# Designing a minibinder against Immunity protein 50

A tryptophan sits in a loop of Streptomyces Immunity protein 50, near a strand whose backbone can pair with a partner's. This site is our target, and an 80-residue minibinder is our first working design. Every structure and binding effect described here is computed, and none is measured.

Target sequence: MTLNWVELIQNLKELSALYPAPPPLHAVTLRSVHLNRYGPAVTLRMDLPEFPQKPPAEWREAGFDRFQCQLRFIAVEHFGMEGWRPPVTADLRLDRCGANRIRVSVESPDLRLTFEAADAVVIGHMTAFAVSQAGADDGPHRFVGKLDSRKFNSLPSLDEKTFYERI

Starting binder: NLEDLESMLTLNEETARRAQEEYGDGKLPFVVSLPPGTTEEEAEEIVRSFLGPFFSSKLEIEVFPTDDPNVFLALVKEEQ

Co-folded model of the target and the binder:
């Protein structure tokens, strides 16, 4: 049975302020798949299909047109992945597959990604940015959250592991 | 610390570009940050140990250095 992703989010406060009616995860831009053996955890970083419904005025003034978030899944089992050919526009489905368990499916023409996880999802870092003409996210990002915005004004390099570890 | 360095593997747009240019497609191109001086043999063992909990089958793993001495490219495929 396909689930509404928002109902599984454990830390919904900041997202709800930006999206009173969060969209389904159809046609997201999947930017990265991050694997952490402690959990085991999978973090999917993606552009949401719509810009925030209630954005801070400064985001519009900066010309930002995309919103990106991390979804962290824990207690991951049966990870399977075939293909990785960015840019990846994909649909994310969540189905219940047991007591307190979900199956996550991410599909596009060039990607099939599936795994099972706990039915408690944590949102990690969230940002607003302006997408490039080539579809890249390598320009400035405005981070949601006071601590994050003090530390970051762009996506960090691979050496900055706290970007994926701290939620 | 060392455990933190060994805990993360990432697929992103840069990993796909590197794999496409150098090795073709058909394998998952992970990027992993490891301490300087990590040998390719050590990197392969770390990646195999890291990925074991995620996948249900044995993995083919090839590891290549990059221009950054802290970064390796790992090409990963499930064995049949």
């Amino acid at each position: 049975m396909t689930l509404n992703w928002v109902e599984l989010i454990q830390n919904l406060k900041e997202l709800s302020a930006l999206y009173p009616a969060p969209p389904p995860l159809h046609a997201v831009t999947l930017r990265s798949v991050h694997l952490n053996r402690y959990g085991p955890a999978v973090t999917l970083r993606m552009d949401l299909p719509e810009f925030p419904q209630k954005p801070p005025a400064e985001w519009r003034e900066a010309g930002f047109d995309r919103f990106q978030c991390q979804l962290r899944f824990i207690a991951v089992e049966h990870f399977g992945m075939e293909g990785w050919r960015p840019p990846v526009t994909a649909d994310l489905r969540l189905d219940r597959c047991g007591a307190n368990r979900i199956r996550v499916s991410v599909e596009s023409p060039d990607l099939r990604l599936t795994f099972e996880a706990a039915d408690a999802v944590v949102i990690g870092h969230m940002t607003a940015f302006a997408v490039s003409q080539a579809g890249a996210d390598d320009g400035p990002h405005r981070f949601v959250g006071k601590l994050d915005s003090r530390k970051f004004n762009s996506l960090p390099s691979l050496d900055e592991k706290t970007f994926y570890e701290r939620i | 610390n060392l455990e933190d360095l060994e805990s993360m593997l990432t697929l992103n747009e840069e990993t796909a570009r590197r794999a496409q240019e150098e090795y073709g497609d058909g394998k998952l191109p992970f990027v992993v940050s490891l301490p300087p001086g990590t040998t390719e043999e050590e990197a392969e063992e770390i990646v195999r140990s890291f990925l074991g909990p995620f996948f249900s089958s044995k993995l083919e793993i090839e590891v290549f250095p990059t221009d950054d001495p802290n970064v390796f490219l790992a090409l990963v495929k499930e064995e049949q």

Binder residues S7, L9 and L11 form backbone hydrogen bonds with the target's R37, L35 and V33, respectively. The binder's L11 and P29 rest against the target's tryptophan, W84, while binder F54 nestles among target residues including L35, P40 and F79.

## 1. L9→A, F50→H and F54→N

With these replacements, predicted affinity falls sharply. The candidate has no reliable bound arrangement. Both phenylalanines originally cover the target's L35, N36 and R37, so losing their nonpolar surface is a plausible cause, though the shortened L9 may contribute.

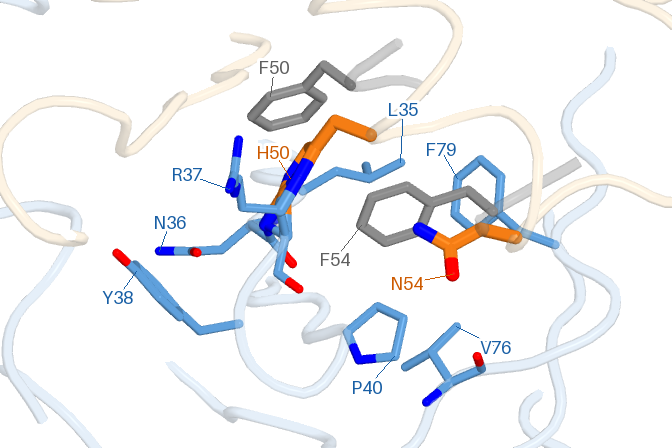
F54→N and F50→H near target L35, R37, P40 and F79, with old side chains gray, new ones orange and target residues blue. Throughout, dashed lines are the polar contacts of just the one model drawn; the text counts only contacts that most of the models share.

## 2. E3→Q

In summary, E3→Q is a neutral change in predicted binding. Glutamate and glutamine both only graze the target's Y38, suggesting that charge matters little at this loop position. The working design keeps E3.

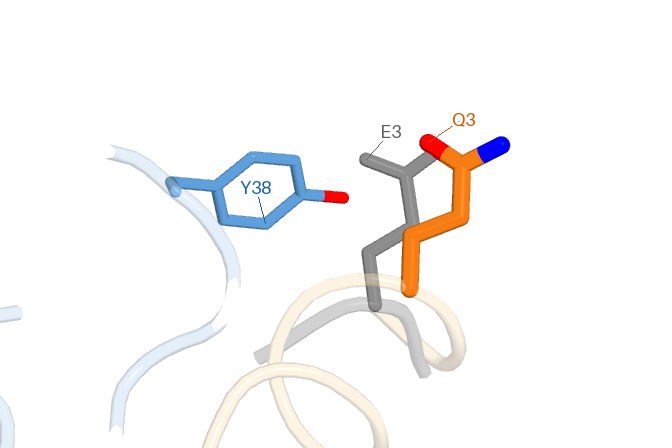
E3→Q beside target Y38.

## 3. L11→I, E13→G and F54→Y

The expected outcome is a loss of binding. Isoleucine preserves L11's contacts, and tyrosine adds hydrogen bonds to the target's backbone at N36 and A41. Glycine, however, gives up E13's salt bridge to target R31, and other binder contacts with the target's W84–P86 loop disappear. Glycine may loosen the binder's first helix, but its effect is not isolated.

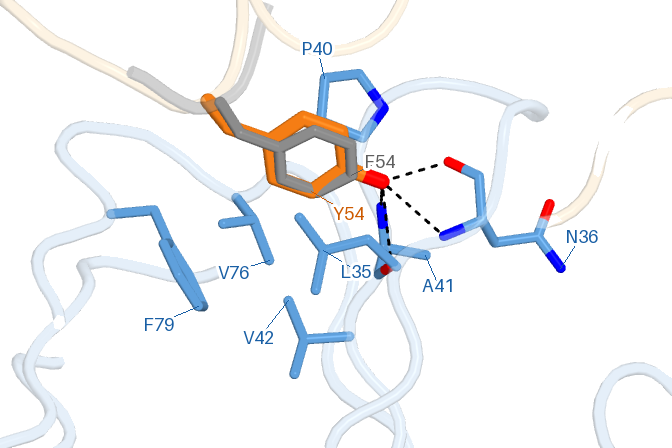
F54→Y among target L35, N36, P40, A41 and F79.

## 4. E3→W, S7→L and L11→W

In the modelled complex, this combination reduces affinity. The binder shifts, and W11 only brushes the target's W84 and P86, whereas leucine fitted against target V33, M81 and W84. Strand pairing slips too: binder L7 takes over L9's backbone bond to target L35, while binder W3 finds no lasting contact. Extra bulk may push the strand out of register.

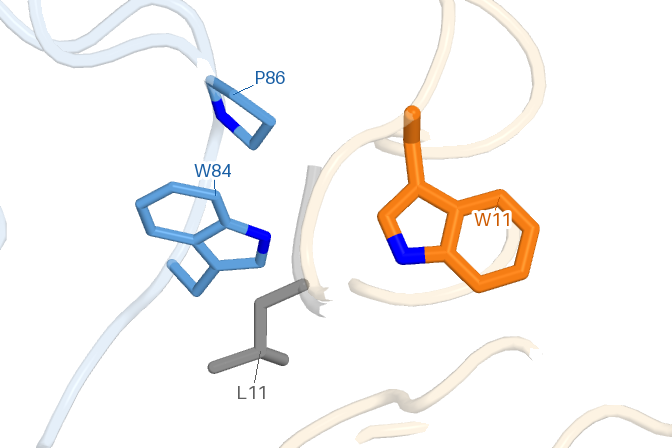
L11→W near target W84 and P86, with the old binder laid onto the new pose.

## 5. S7→K, M8→E and L28→S

This candidate's affinity is estimated to be far below the working design's. Originally, binder S7 touches target Y38, M8 lies against target H34 and K161, and L28 meets target M81. No dependable placement emerges afterward, so the contacts cannot tell us which replacement is responsible.

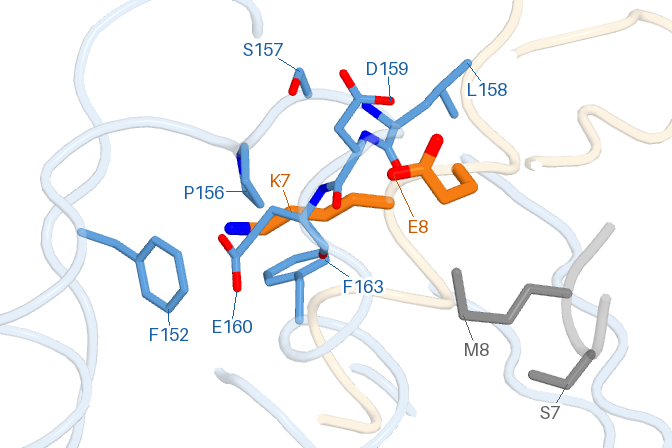
M8→E and S7→K, laid onto the earlier pose, near target F152, L158, D159 and F163.

## 6. F54→H

With F54→H, affinity is predicted to decrease. Phenylalanine fills a patch that includes the target's L35, P40, V42 and F79, and with histidine the binder's position becomes uncertain. A smaller, more polar ring probably suits these largely hydrophobic surroundings poorly.

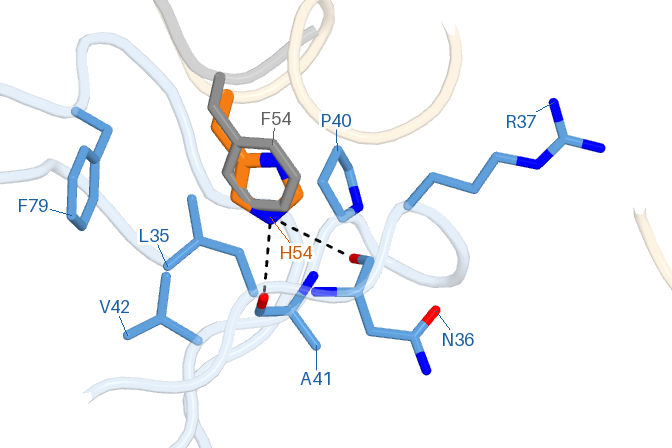
F54→H among target L35, P40, V42 and F79.

## 7. T10→Y

The computed verdict on T10→Y is a setback. Threonine sits in the binder's pairing strand, lightly touching target residues including S32, H34 and Y164. The candidate lacks a convincing bound pose, perhaps because a large aromatic ring is hard to accommodate there.

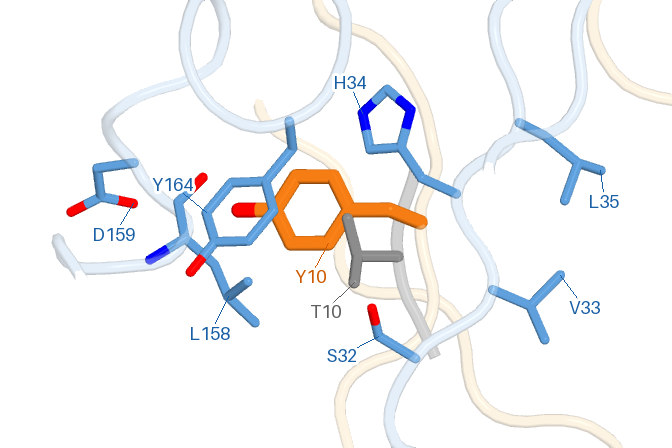
T10→Y near target S32, H34, L158 and Y164.

## 8. M8→L, T10→S and F55→R

The predicted outcome is a large loss of binding. Binder M8 had leaned on target H34 and K161, and F55 on target F79, but the new contacts are unresolved. Trading an aromatic contact for a charge could be costly, as could reshaping the strand's side chains.

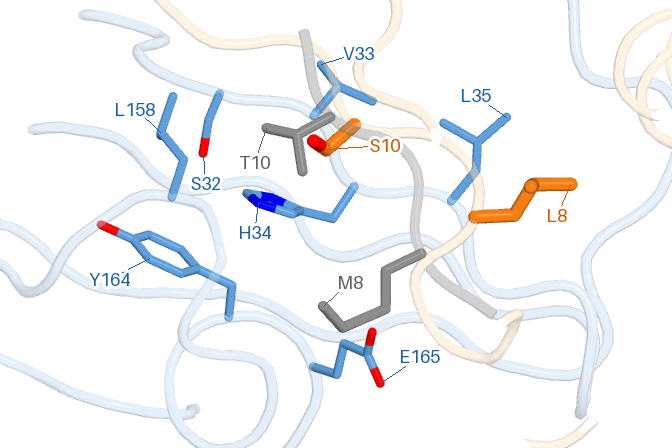
M8→L and T10→S near target S32, H34, Y164 and E165.

## 9. F30→W

For the bound minibinder, F30→W is expected to be affinity-reducing. Tryptophan keeps the contact with target L35 and also reaches target V33. Meanwhile, binder L11 stops packing against V33, and binder F54 loses target V42. The larger ring seems to gain its contact at its neighbours' expense.

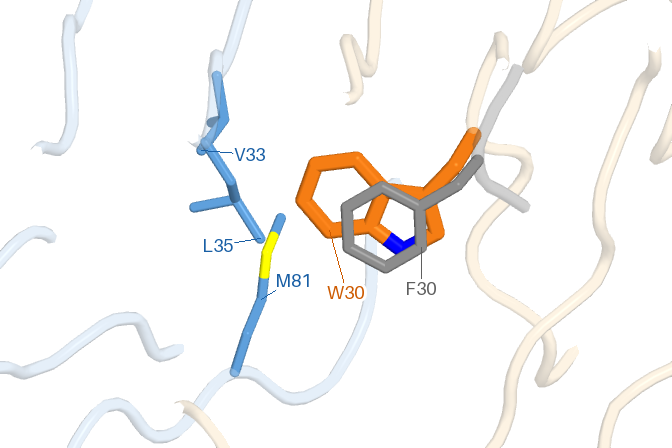
F30→W beside target V33, L35 and M81.

## 10. A16→L

Estimated affinity for A16→L is much lower than the working design's. Alanine, in the binder's first helix, sits against the target's P86. With leucine there is no clear binding geometry, which suggests that the helix needs a small side chain to approach this loop.

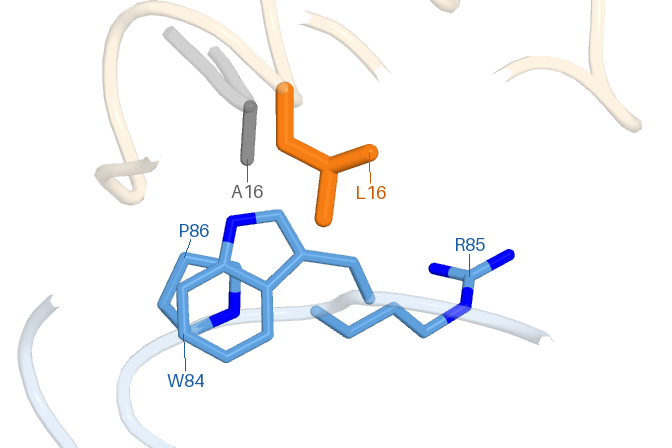
A16→L beside target W84, R85 and P86.

## 11. D4→E, M8→E and S33→E

With these replacements, predicted affinity rises greatly. Like methionine, binder E8 lies against target H34, but it also hydrogen-bonds to that histidine and touches target N36. Binder E4 and E33 make no steady contacts, so D4's proximity to the target's like-charged E165 is gone.

Elsewhere, binder G26 and L28 engage target G83, although binder E13 loses its salt bridge. Better polar pairing and less repulsion may both help, but the credit cannot be divided. All three replacements enter the working design.

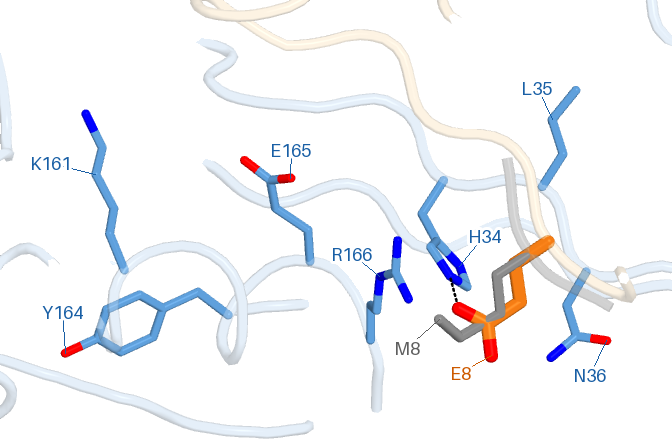
M8→E near target H34, N36, K161 and R166.

## 12. S7→M, L9→Y and N12→I

In short, this is a major predicted setback. In the working design, S7 and L9 pair with the target's backbone, while N12 touches target S32 and E165 and has a backbone hydrogen bond with target W84. The candidate cannot be placed reliably, possibly because bulkier side chains disrupt this closely fitted stretch.

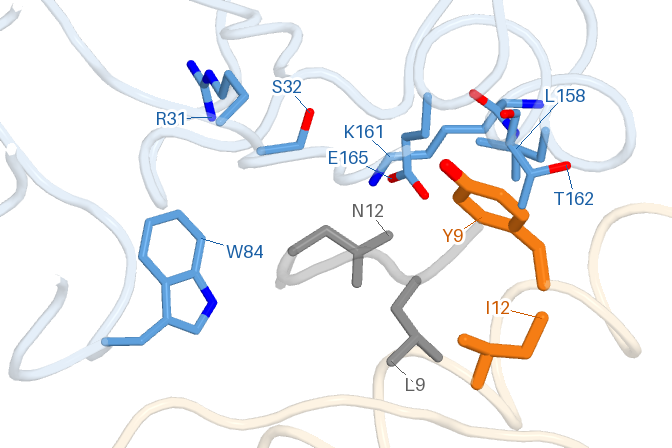
L9→Y and N12→I, laid onto the earlier pose, near target S32, W84, L158 and E165.

## 13. T10→W, N12→F and F54→Y

The modelled outcome is a steep loss of binding. Binder T10 and N12 had fitted against target H34 and S32, respectively, and F54 against the patch around target F79. No trustworthy complex remains. Crowding by the new rings at positions 10 and 12 is plausible, though the added hydroxyl at 54 may also matter.

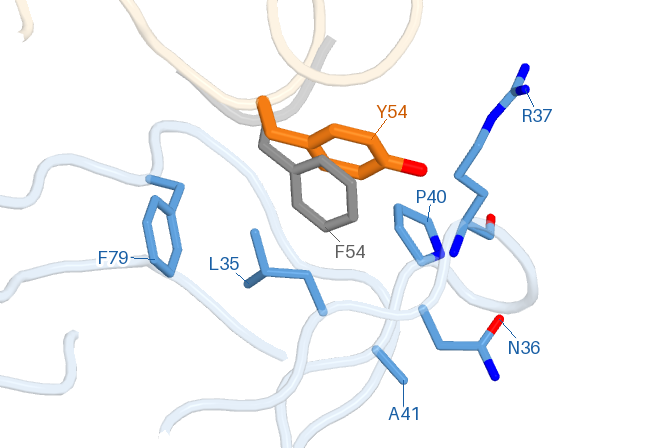
F54→Y, laid onto the earlier pose, among target L35, R37, P40 and F79.

## 14. E8→T

In the computed complex, E8→T strongly reduces affinity. Threonine still touches the target's H34 and N36 but loses the hydrogen bond to H34. Binder G26 and E78 also lose their bonds to target G83 and M81, and the return of E13's salt bridge does not compensate. This single replacement suggests that glutamate's reach and carboxylate matter at position 8.

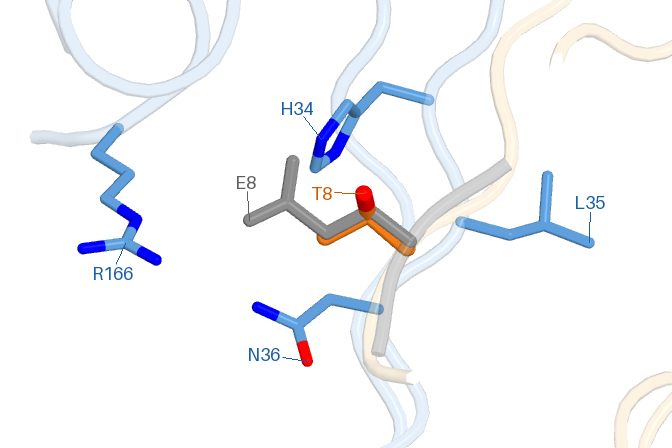
E8→T near target H34, N36 and R166.

## 15. N12→K, F54→D and E78→F

Affinity is estimated to be far lower than the working design's. The replacements alter the binder residues that meet target W84, F79 and M81, respectively, and leave the binding mode uncertain. Putting a charged aspartate in F54's hydrophobic patch looks costly, but any of the three could contribute.

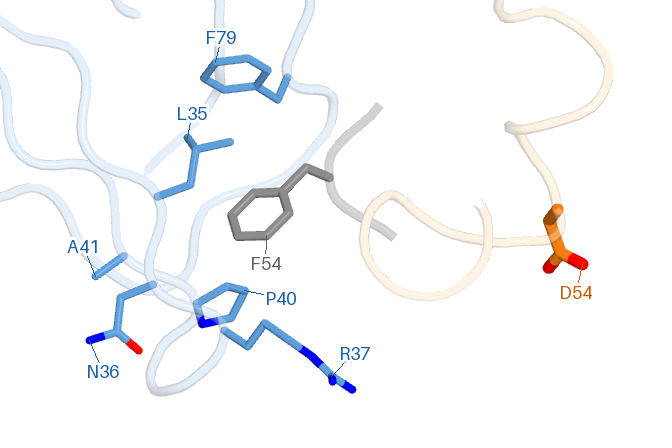
F54→D, laid onto the earlier pose, among target L35, R37, P40 and F79.

## 16. N12→P, F30→Y and E78→A

With this trio, affinity is expected to drop steeply. There is no credible pose to inspect, so the reasons are tentative. Proline constrains the backbone where N12 bonds to target W84, tyrosine brings a hydroxyl near target L35, and alanine removes the side chain that bonds to the backbone of target M81.

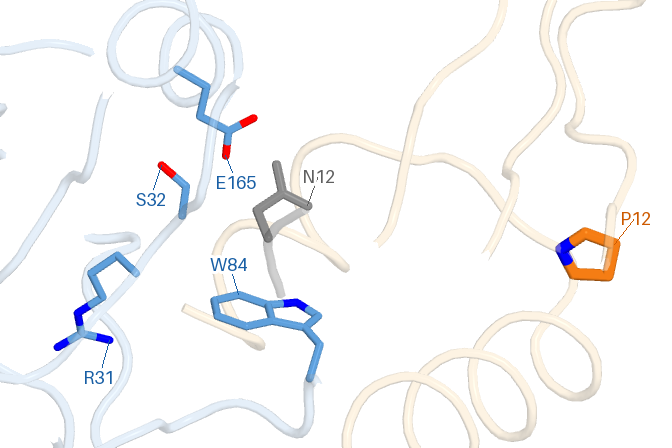
N12→P, laid onto the earlier pose, near target R31, S32, W84 and E165.

## 17. T10→I

The prediction for T10→I is an improvement. Isoleucine retains threonine's contacts with target H34 and E165 and adds target S32. Both side chains are beta-branched and suit strands, but isoleucine's extra nonpolar surface probably fills this space better. The replacement is carried forward.

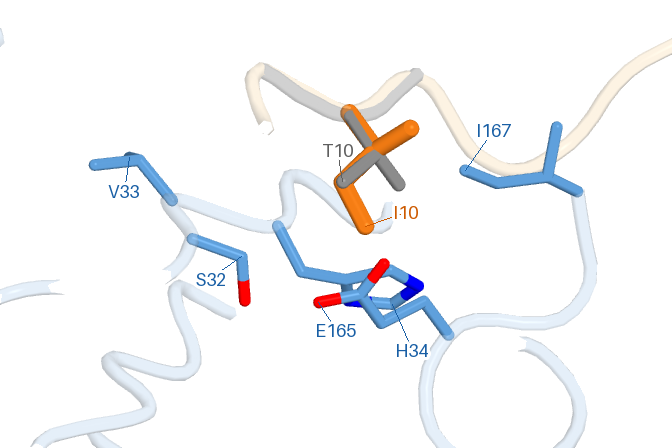
T10→I beside target S32, H34 and E165.

## What this target wants from a binder

The best design overall carries D4→E, M8→E, T10→I and S33→E, and is predicted to bind far better than the start.

Final binder: NLEELESELILNEETARRAQEEYGDGKLPFVVELPPGTTEEEAEEIVRSFLGPFFSSKLEIEVFPTDDPNVFLALVKEEQ

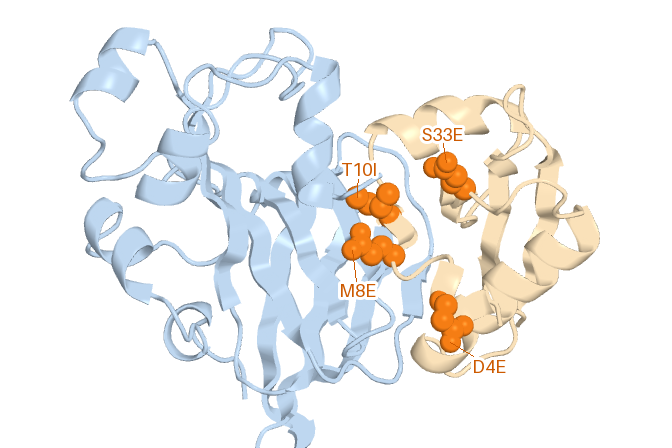
The final complex, with the target pale blue, the binder pale orange and side chains that differ from the start as orange spheres.

The predictions favor a binder whose S7, L9 and L11 stay paired with the target's backbone. Along that stretch, they favor glutamate at position 8, which hydrogen-bonds to target H34 and, in the final model, forms a salt bridge with target R166. Position 10 does best with isoleucine, branched and hydrophobic.

Around the strand, they favor keeping the binder's hydrophobic contacts: F54 against target L35, P40 and F79, F30 against target L35, and the small A16 against target P86. Binder L11, N12, L28, F50, F55 and E78 also contact the target and seem worth keeping, though they are only ever changed in combination.

The predictions argue against threonine at binder position 8, an aromatic ring at 10, more bulk at 16 or 30, and a smaller polar residue at 54. Overall, they favor side chains that fit the available space while leaving the backbone pairing intact.